Tuning a minibinder against uracil-DNA glycosylase

A leucine, set in a loop among serines, histidines and a proline, is the landmark of this site on uracil-DNA glycosylase, the enzyme that removes uracil from DNA. The binder facing it is a helical protein of 87 residues. All structures and changes in binding described here are computed, and none is confirmed by measurement.

Target sequence: MKEIIHNSWQNILSAEFEKPYYQELREFLKKEYQTQTIYPDMYHLFSALELTPFEEVKVVILGQDPYHGPNQAHGLSFSVQPGVKVPPSLANIYKELQADLGYQPVNHGFLESWAKQGVLLLNTVLTVRAGQAYSHRGKGWEQLTDVIIEKLNEREKPVVFILWGRPAQEKIKMIDTTRHVIIKSPHPSPLSAHRGFFGSRPFSQANAALERLGETPIDWQLPETV

Starting binder: SKEFTRHSLADVKGMAKMNKKLIKSGKLTNDMIDDMVNHLFGPKWGVQDEQKRMKRKGDNDEGSLKSLKSQVATAKKLISTLKKLKK

Here is the predicted structure of the unmutated complex.
Amino acid sequence: MKEIIHNSWQNILSAEFEKPYYQELREFLKKEYQTQTIYPDMYHLFSALELTPFEEVKVVILGQDPYHGPNQAHGLSFSVQPGVKVPPSLANIYKELQADLGYQPVNHGFLESWAKQGVLLLNTVLTVRAGQAYSHRGKGWEQLTDVIIEKLNEREKPVVFILWGRPAQEKIKMIDTTRHVIIKSPHPSPLSAHRGFFGSRPFSQANAALERLGETPIDWQLPETV
Amino acid sequence: SKEFTRHSLADVKGMAKMNKKLIKSGKLTNDMIDDMVNHLFGPKWGVQDEQKRMKRKGDNDEGSLKSLKSQVATAKKLISTLKKLKK
Repeated sequence: MKEIIHNSWQNILSAEFEKPYYQELREFLKKEYQTQTIYPDMYHLFSALELTPFEEVKVVILGQDPYHGPNQAHGLSFSVQPGVKVPPSLANIYKELQADLGYQPVNHGFLESWAKQGVLLLNTVLTVRAGQAYSHRGKGWEQLTDVIIEKLNEREKPVVFILWGRPAQEKIKMIDTTRHVIIKSPHPSPLSAHRGFFGSRPFSQANAALERLGETPIDWQLPETV
Repeated sequence: SKEFTRHSLADVKGMAKMNKKLIKSGKLTNDMIDDMVNHLFGPKWGVQDEQKRMKRKGDNDEGSLKSLKSQVATAKKLISTLKKLKK
């Protein structure tokens, strides 16, 4: 009944908000926010969907769960709040952005400008306990975020999916690859970036795909100040 | 499952080889170590879930199971090495 997302995603996901799994997730989260330190803060849970309405999605970048450190997560995958140190995976994303498109790394990790251009920066799990990576997996988030992917797959206008690492690439089975574009590589983590994330050129590939689809490309250059 | 077996074996051994240089550099921060360990333990395709997945799907192929055991052992050794570097 209450509007959860203040754009077209509300109607797209309305049936899910009424399902038992989502009701159970909300009850779980209510207890967690009351008894634990949970990231992101509750008003930023759906920032990715708020910033990138359903019809405006051009590119999806999947993450797994939020950063679990203080002041980091704000509801966009890979992104950290202004003034926070750039995390290791995002630093590698910036190195590849420089190699791919020539843009110098900025001194912040705030990716809001990508989201405002149609890049859905979506984690598959949207909350985490402080200091406990993956602590909210299996609580119902994955069912909701699978529906998000399913709705984008069903959309007539094609989407470019950037899928870094194996867990994200499992979503390919849900995607009609005759209509949508898949760009995949190893994850930008220091663990795997030298196994083929570096040199994968995902940003220029995404823009080439958008141009073939008749869409305006993403300006991947981040503002220097936030 | 065939994609899983081939991909996982190559990834884990290659990751260990490539990370020897990074480990020897002395430039790993605690943040980098935590990121790497979290990816090695991840909820899917991570060390702790792979044997359960194989058993649950009824994959009793001896070659695939040996491959998974080798992958798990390699990943556990890498995790142990990385954790010893935290300050």

That leucine is the target's Leu191. In the starting model, binder residues Met15 on helix 1 and Met36 and Leu40 on helix 2 lie against it. Each trial mutates the best design so far, initially the starting binder, and is compared with it.

1. Following L78V, how does the binder compare with the starting design? Prediction: it binds comparably. Leu78, on binder helix 3, only grazes target Leu191, and the shorter valine makes no lasting contact. Elsewhere, binder Met18 reaches Leu191, while losses include the hydrogen bond from binder Asn19 to that leucine's backbone. Position 78 seems too peripheral for this trimming to matter, and the mutation is dropped.

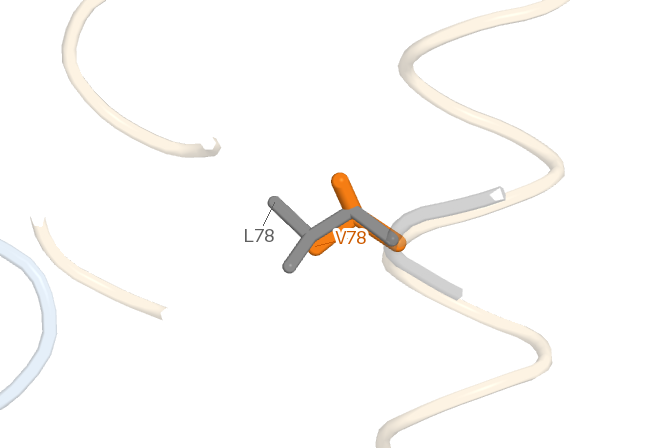
L78V, with the old side chain gray and the new one orange; target residues, blue in other close-ups, are too distant to appear. The close-ups each come from a single predicted structure, whose polar contacts are dashed; a bond that most other predictions lack is treated as absent in the text.

2. Does N38F leave the target bound more firmly? Prediction: no, about as firmly. Asn38, on binder helix 2, rests against target Ala133. Phenylalanine keeps that contact, extends to target Tyr134 and gains a backbone hydrogen bond with it. However, binder His7 loses target Arg166, and binder Asn19 loses its hydrogen bond. The gains and losses may cancel, and Asn38 stays.

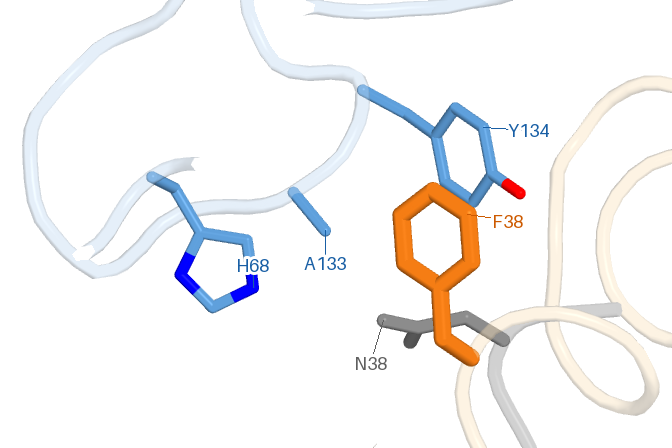
N38F beside target His68, Ala133 and Tyr134.

3. Is it correct to say that D35A outperforms the best design so far? Prediction: no, it underperforms by a wide margin. Asp35, on binder helix 2, hydrogen-bonds to target Ser89 and Ser189 and sits against Pro190. Alanine's methyl group cannot accept hydrogen bonds, a likely reason for the decline, although the variant cannot be placed reliably on the target. It is discarded.

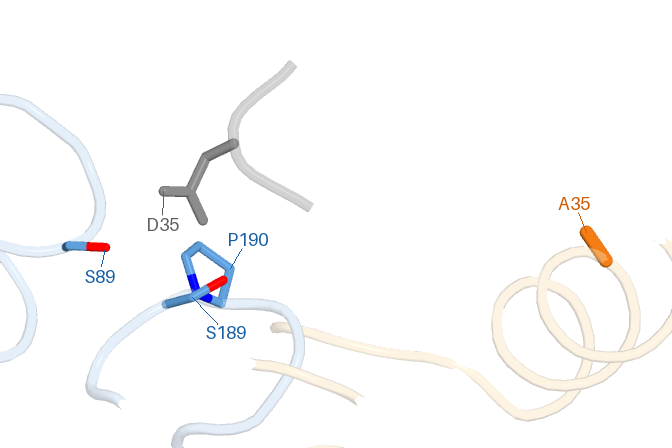
D35A laid onto the earlier pose, with target Ser89, Ser189 and Pro190.

4. Do E3D, L22S and D35Y together help or hurt? Prediction: they hurt greatly. On binder helix 1, Glu3 has no stable partner and Leu22 just brushes target Pro190. Tyrosine at binder position 35 puts a bulky ring where a small carboxylate meets the target's serines. That is a plausible cause, but no trustworthy complex emerges and the mutations are not separated. None is kept.

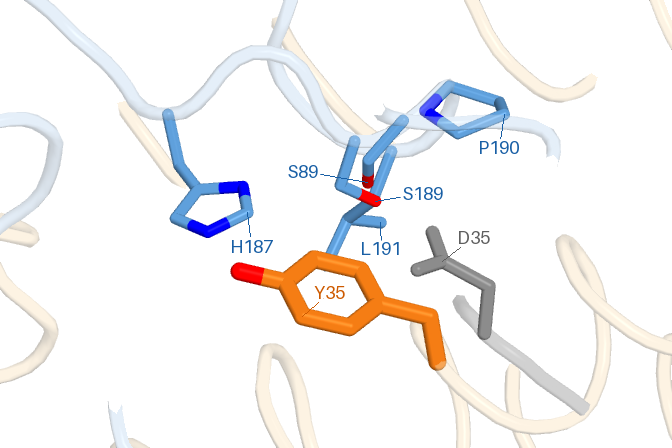
D35Y superimposed on the earlier pose, near target Ser89, His187, Ser189, Pro190 and Leu191.

5. Do A10L and D49N make this a weaker binder? Prediction: yes, far weaker. Ala10, on binder helix 1, makes no persistent contact, whereas Asp49 on helix 2 forms a salt bridge with target Arg137. The variant's placement is uncertain, so the cost could come from the lost charge, the added leucine bulk or both. The starting design remains.

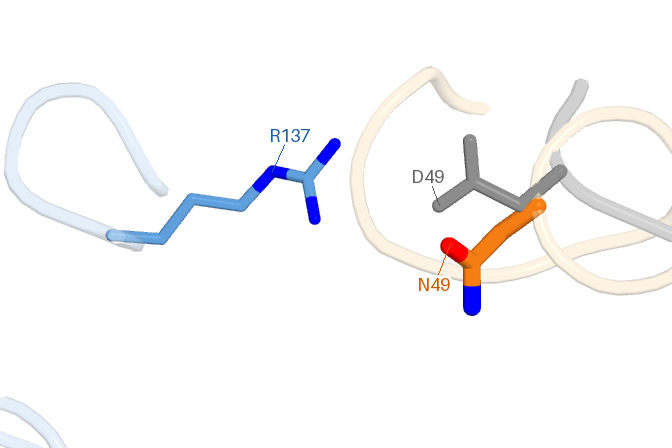
D49N laid onto the earlier pose, opposite target Arg137.

6. After A10W, N19M and N38L, how does binding compare? Prediction: it is much worse. Methionine lacks the amide with which binder Asn19 can bond to the backbone of target Leu191. Leucine removes a polar group beside target Ala133, and tryptophan adds a large ring at a position without a steady partner. With no dependable model of the complex, blame cannot be assigned, and all three are dropped.

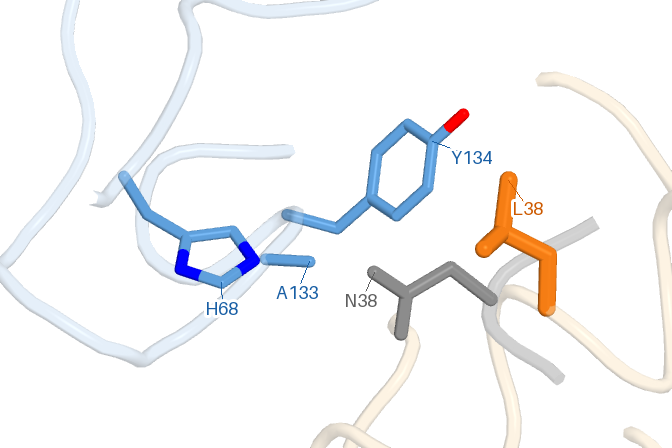
N38L with target His68, Ala133 and Tyr134.

7. Is the target held more firmly after D35S? Prediction: no, far less firmly. Serine can form hydrogen bonds, but it is shorter than aspartate and uncharged, and the variant finds no convincing position on the target. Polarity alone is apparently not enough to replace binder Asp35 between target Ser89 and Ser189. The aspartate stays.

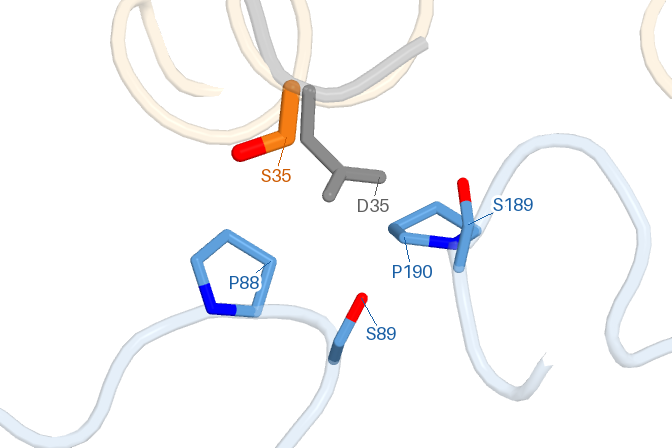
D35S overlaid on the earlier pose, with target Pro88, Ser89, Ser189 and Pro190.

8. Is it fair to say that H39D outperforms the best design so far? Prediction: yes, it does. His39, on binder helix 2, hydrogen-bonds to target His187 and touches Ser189. Aspartate stays against both, reaches target Leu191 and hydrogen-bonds to Ser189 and Ser192 instead, suggesting that a compact acceptor suits these hydroxyls. The binder also shifts: its Asn38 gains hydrogen bonds to target Gln64 and Asp65, its Asp35 leaves Ser189, and its Asp49 loses the bridge to target Arg137. H39D is carried forward.

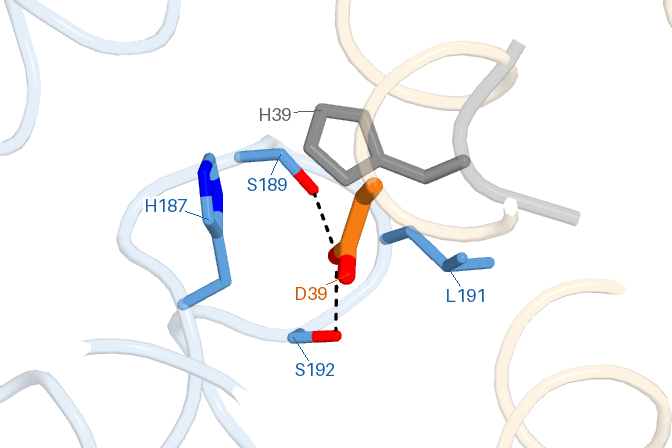
H39D among target His187, Ser189, Leu191 and Ser192.

9. Does N19T help or hurt? Prediction: it helps. Binder Asn19 leans on target Leu191 and bonds to its backbone, while threonine scarcely reaches it. Along helix 1, binder Met15 and Met18 leave target Arg195, and binder Phe4, Met18 and Leu22 settle against target Glu170, Leu191 and Pro190, respectively. This broader packing may outweigh the lost hydrogen bond. N19T is kept.

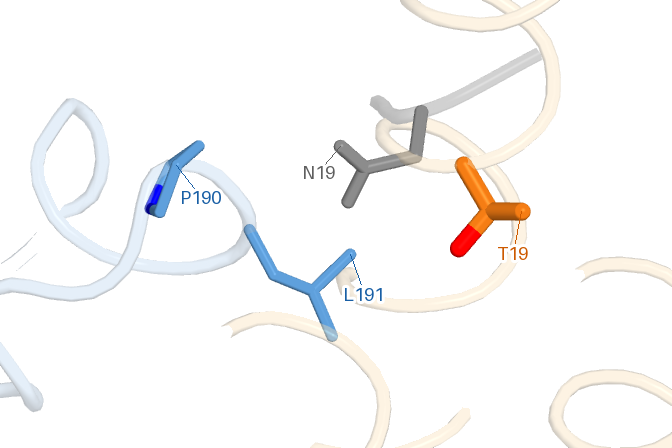
N19T next to target Pro190 and Leu191.

10. Do D34N and L40F weaken binding? Prediction: yes, severely. On binder helix 2, Asp34 lies against target His68 and Leu40 against target Leu191. The variant yields no reliable complex to inspect. Removing a charge beside the histidine or crowding the leucine with a ring could each be responsible, and neither mutation is retained.

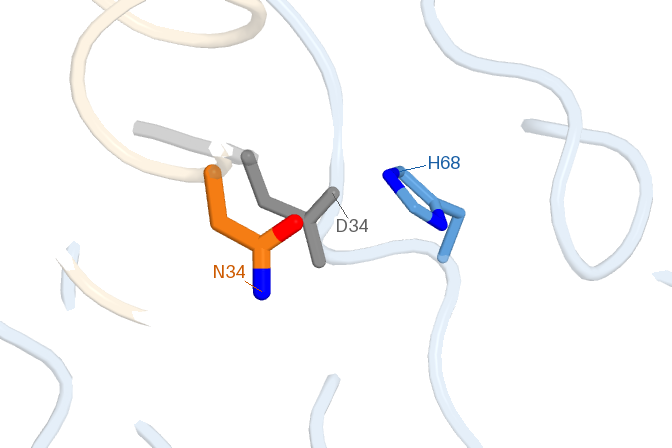
D34N laid onto the earlier pose, beside target His68.

11. Following W45F, how does the binder compare with the best design so far? Prediction: it binds about equally well. At this position on binder helix 2, both tryptophan and phenylalanine rest on target Tyr134 and Arg137, so the smaller ring appears sufficient. Binder Phe4 and His7 lose target Glu170 and Arg166 at no evident cost. The mutation is not adopted here.

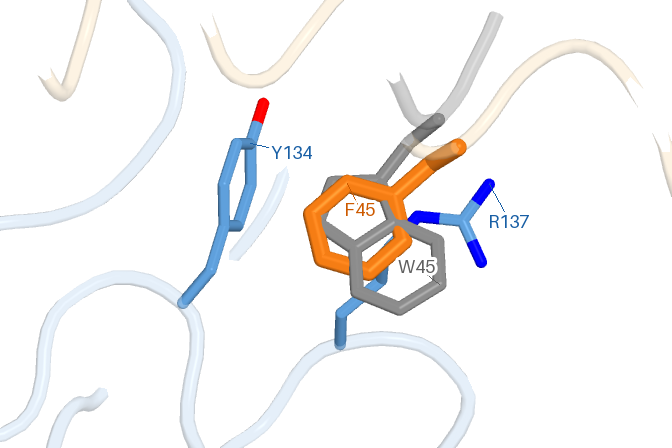
W45F against target Tyr134 and Arg137.

12. Does D35E give a firmer hold on the target? Prediction: no, a looser one. Like binder Asp35, glutamate touches target Pro88 and hydrogen-bonds to the backbone and side chain of Ser89. But binder Asn38 trades its bonds to target Gln64 and Asp65 for contact with Ala133, and binder Asp39 leaves target His187. The extra methylene may nudge helix 2 out of place, and Asp35 remains.

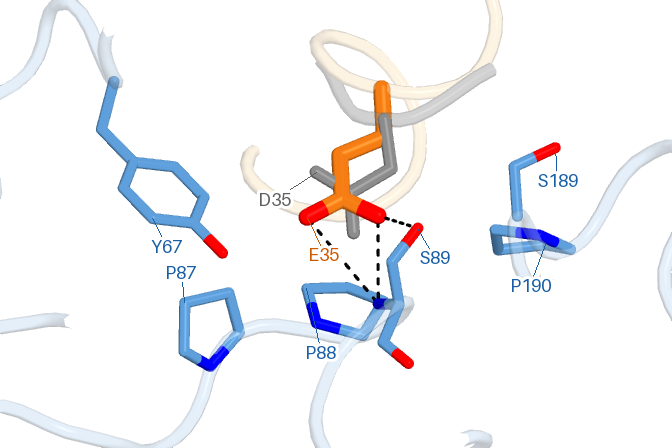
D35E with target Tyr67, Pro87, Pro88, Ser89, Ser189 and Pro190.

13. Would it be accurate to say that D35T outperforms the best design so far? Prediction: no, it falls far short. Threonine still touches target Pro88 but loses the aspartate's hydrogen bonds to Ser89. Binder Asp39 also loses its packing against target His187 and Ser189 and its bond to Ser192. A short, neutral, branched side chain seems unable to anchor this stretch, and D35T is discarded.

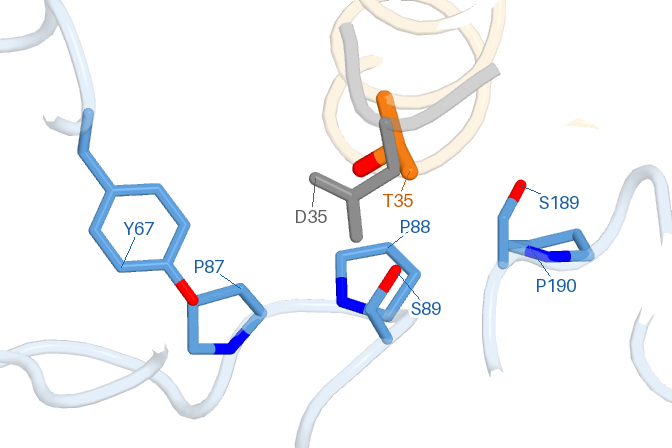
D35T with target Tyr67, Pro87, Pro88, Ser89, Ser189 and Pro190.

14. Does combining D31T and F41M help or hurt? Prediction: it helps greatly. Both sit on binder helix 2. Thr31 keeps the aspartate's contact with target Pro88 but gives up a salt bridge to Lys85, while binder Met41 covers target Ala133 and Tyr134 as phenylalanine does. Threonine may suit the nonpolar proline, or flexible methionine may fit more easily, but the contacts do not explain the gain. Both are carried forward, with neither credited alone.

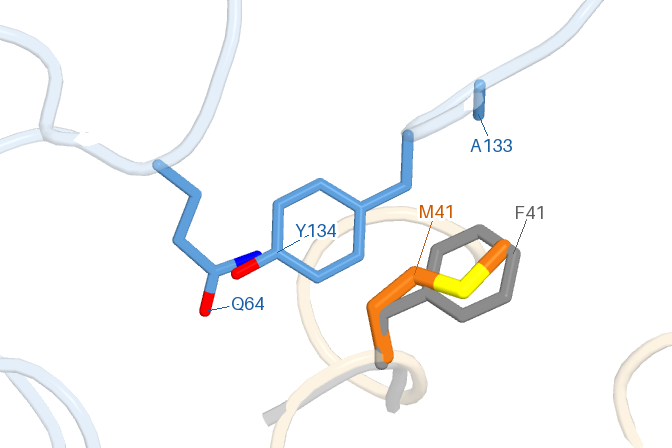
F41M near target Gln64, Ala133 and Tyr134.

15. Do D35I and N38Q make the binder weaker? Prediction: yes, much weaker. Binder Ile35 lies against target Tyr67 and Pro88 but cannot reproduce the aspartate's bonds to Ser89. Binder Gln38 exchanges the asparagine's bonds to target Gln64 for bonds to the backbone of Asp65 and Pro66, keeps the Asp65 side-chain bond and touches Ala133. Binder Leu22, Thr31 and Asp39 lose some packing. Earlier trials point to the missing carboxylate, though glutamine may contribute. Both are dropped.

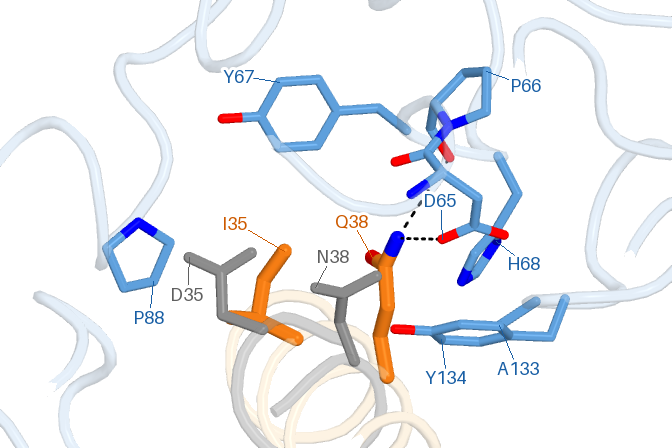
D35I and N38Q amid target Asp65, Pro66, Tyr67, His68, Pro88, Ala133 and Tyr134.

16. With H7L, how does binding compare with that of the best design so far? Prediction: it is far worse. On binder helix 1, histidine and leucine both lie against target Arg166. A polar ring gives way to a hydrocarbon beside a charged residue, but the unchanged contact leaves so large a decline unexplained. This variant is set aside.

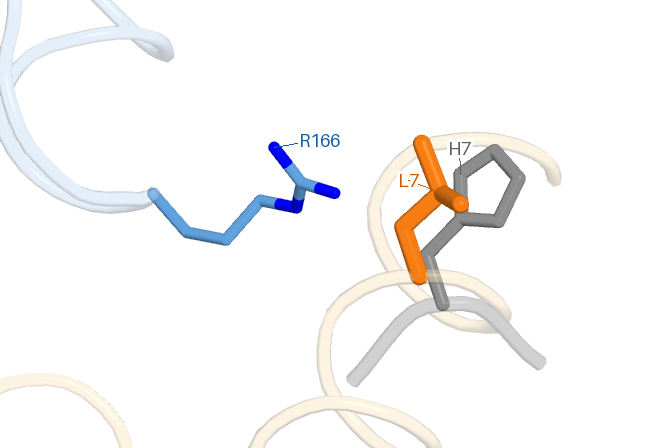
H7L beside target Arg166.

17. Do H7L, P43I and W45F together leave the target bound more firmly? Prediction: yes, more firmly. Binder Leu7 keeps the contact with target Arg166, and binder Phe45 those with target Tyr134 and Arg137. On binder helix 2, Pro43 has no regular partner, whereas Ile43 meets target Pro167. New nonpolar packing and the removal of a helix-straining proline could explain the gain, since H7L alone hurts and W45F alone is neutral in an earlier design. Yet P43I is never tried alone, so the credit belongs to the combination, and all three are kept.

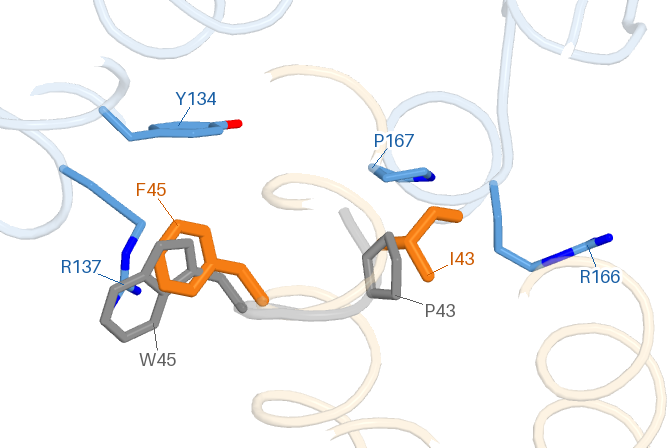
W45F and P43I with target Tyr134, Arg137, Arg166 and Pro167.

The best design overall carries H7L, N19T, D31T, H39D, F41M, P43I and W45F. It is predicted to bind far better than the start, and its interface is modelled with confidence.

Final binder: SKEFTRLSLADVKGMAKMTKKLIKSGKLTNTMIDDMVNDLMGIKFGVQDEQKRMKRKGDNDEGSLKSLKSQVATAKKLISTLKKLKK

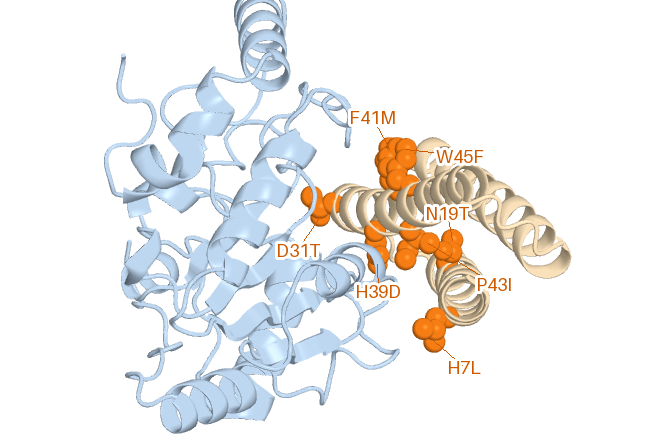
The final complex, with the target pale blue, the binder pale orange and the side chains that differ from the start as orange spheres.

What does this target want from a binder? The predictions favor short carboxylates on helix 2 facing its serines: binder Asp35 for target Ser89, and binder Asp39 for target Ser189 and Ser192. Nearby, binder Asn38 supplies hydrogen bonds to target Gln64 and Asp65.

Around this polar center, the models favor largely nonpolar packing. Binder Met15, Met18, Met36 and Leu40 surround target Leu191, while binder Leu22, Thr31 and Met32 cover target Pro190 and Pro88. Binder Met41 and an aromatic ring at position 45 meet the patch around target Tyr134, and binder Ile43 reaches target Pro167. At the edge, binder Asp11 pairs with target Arg166 and Arg195, although no trial tests it.

Above all, the predictions argue against replacing binder Asp35, even with glutamate. They also disfavor H7L on its own and D34N paired with L40F. They do not demand that every polar contact survive, since some of the favored designs give up a salt bridge or hydrogen bond while keeping the bonds to target Ser89 and the packing around Leu191.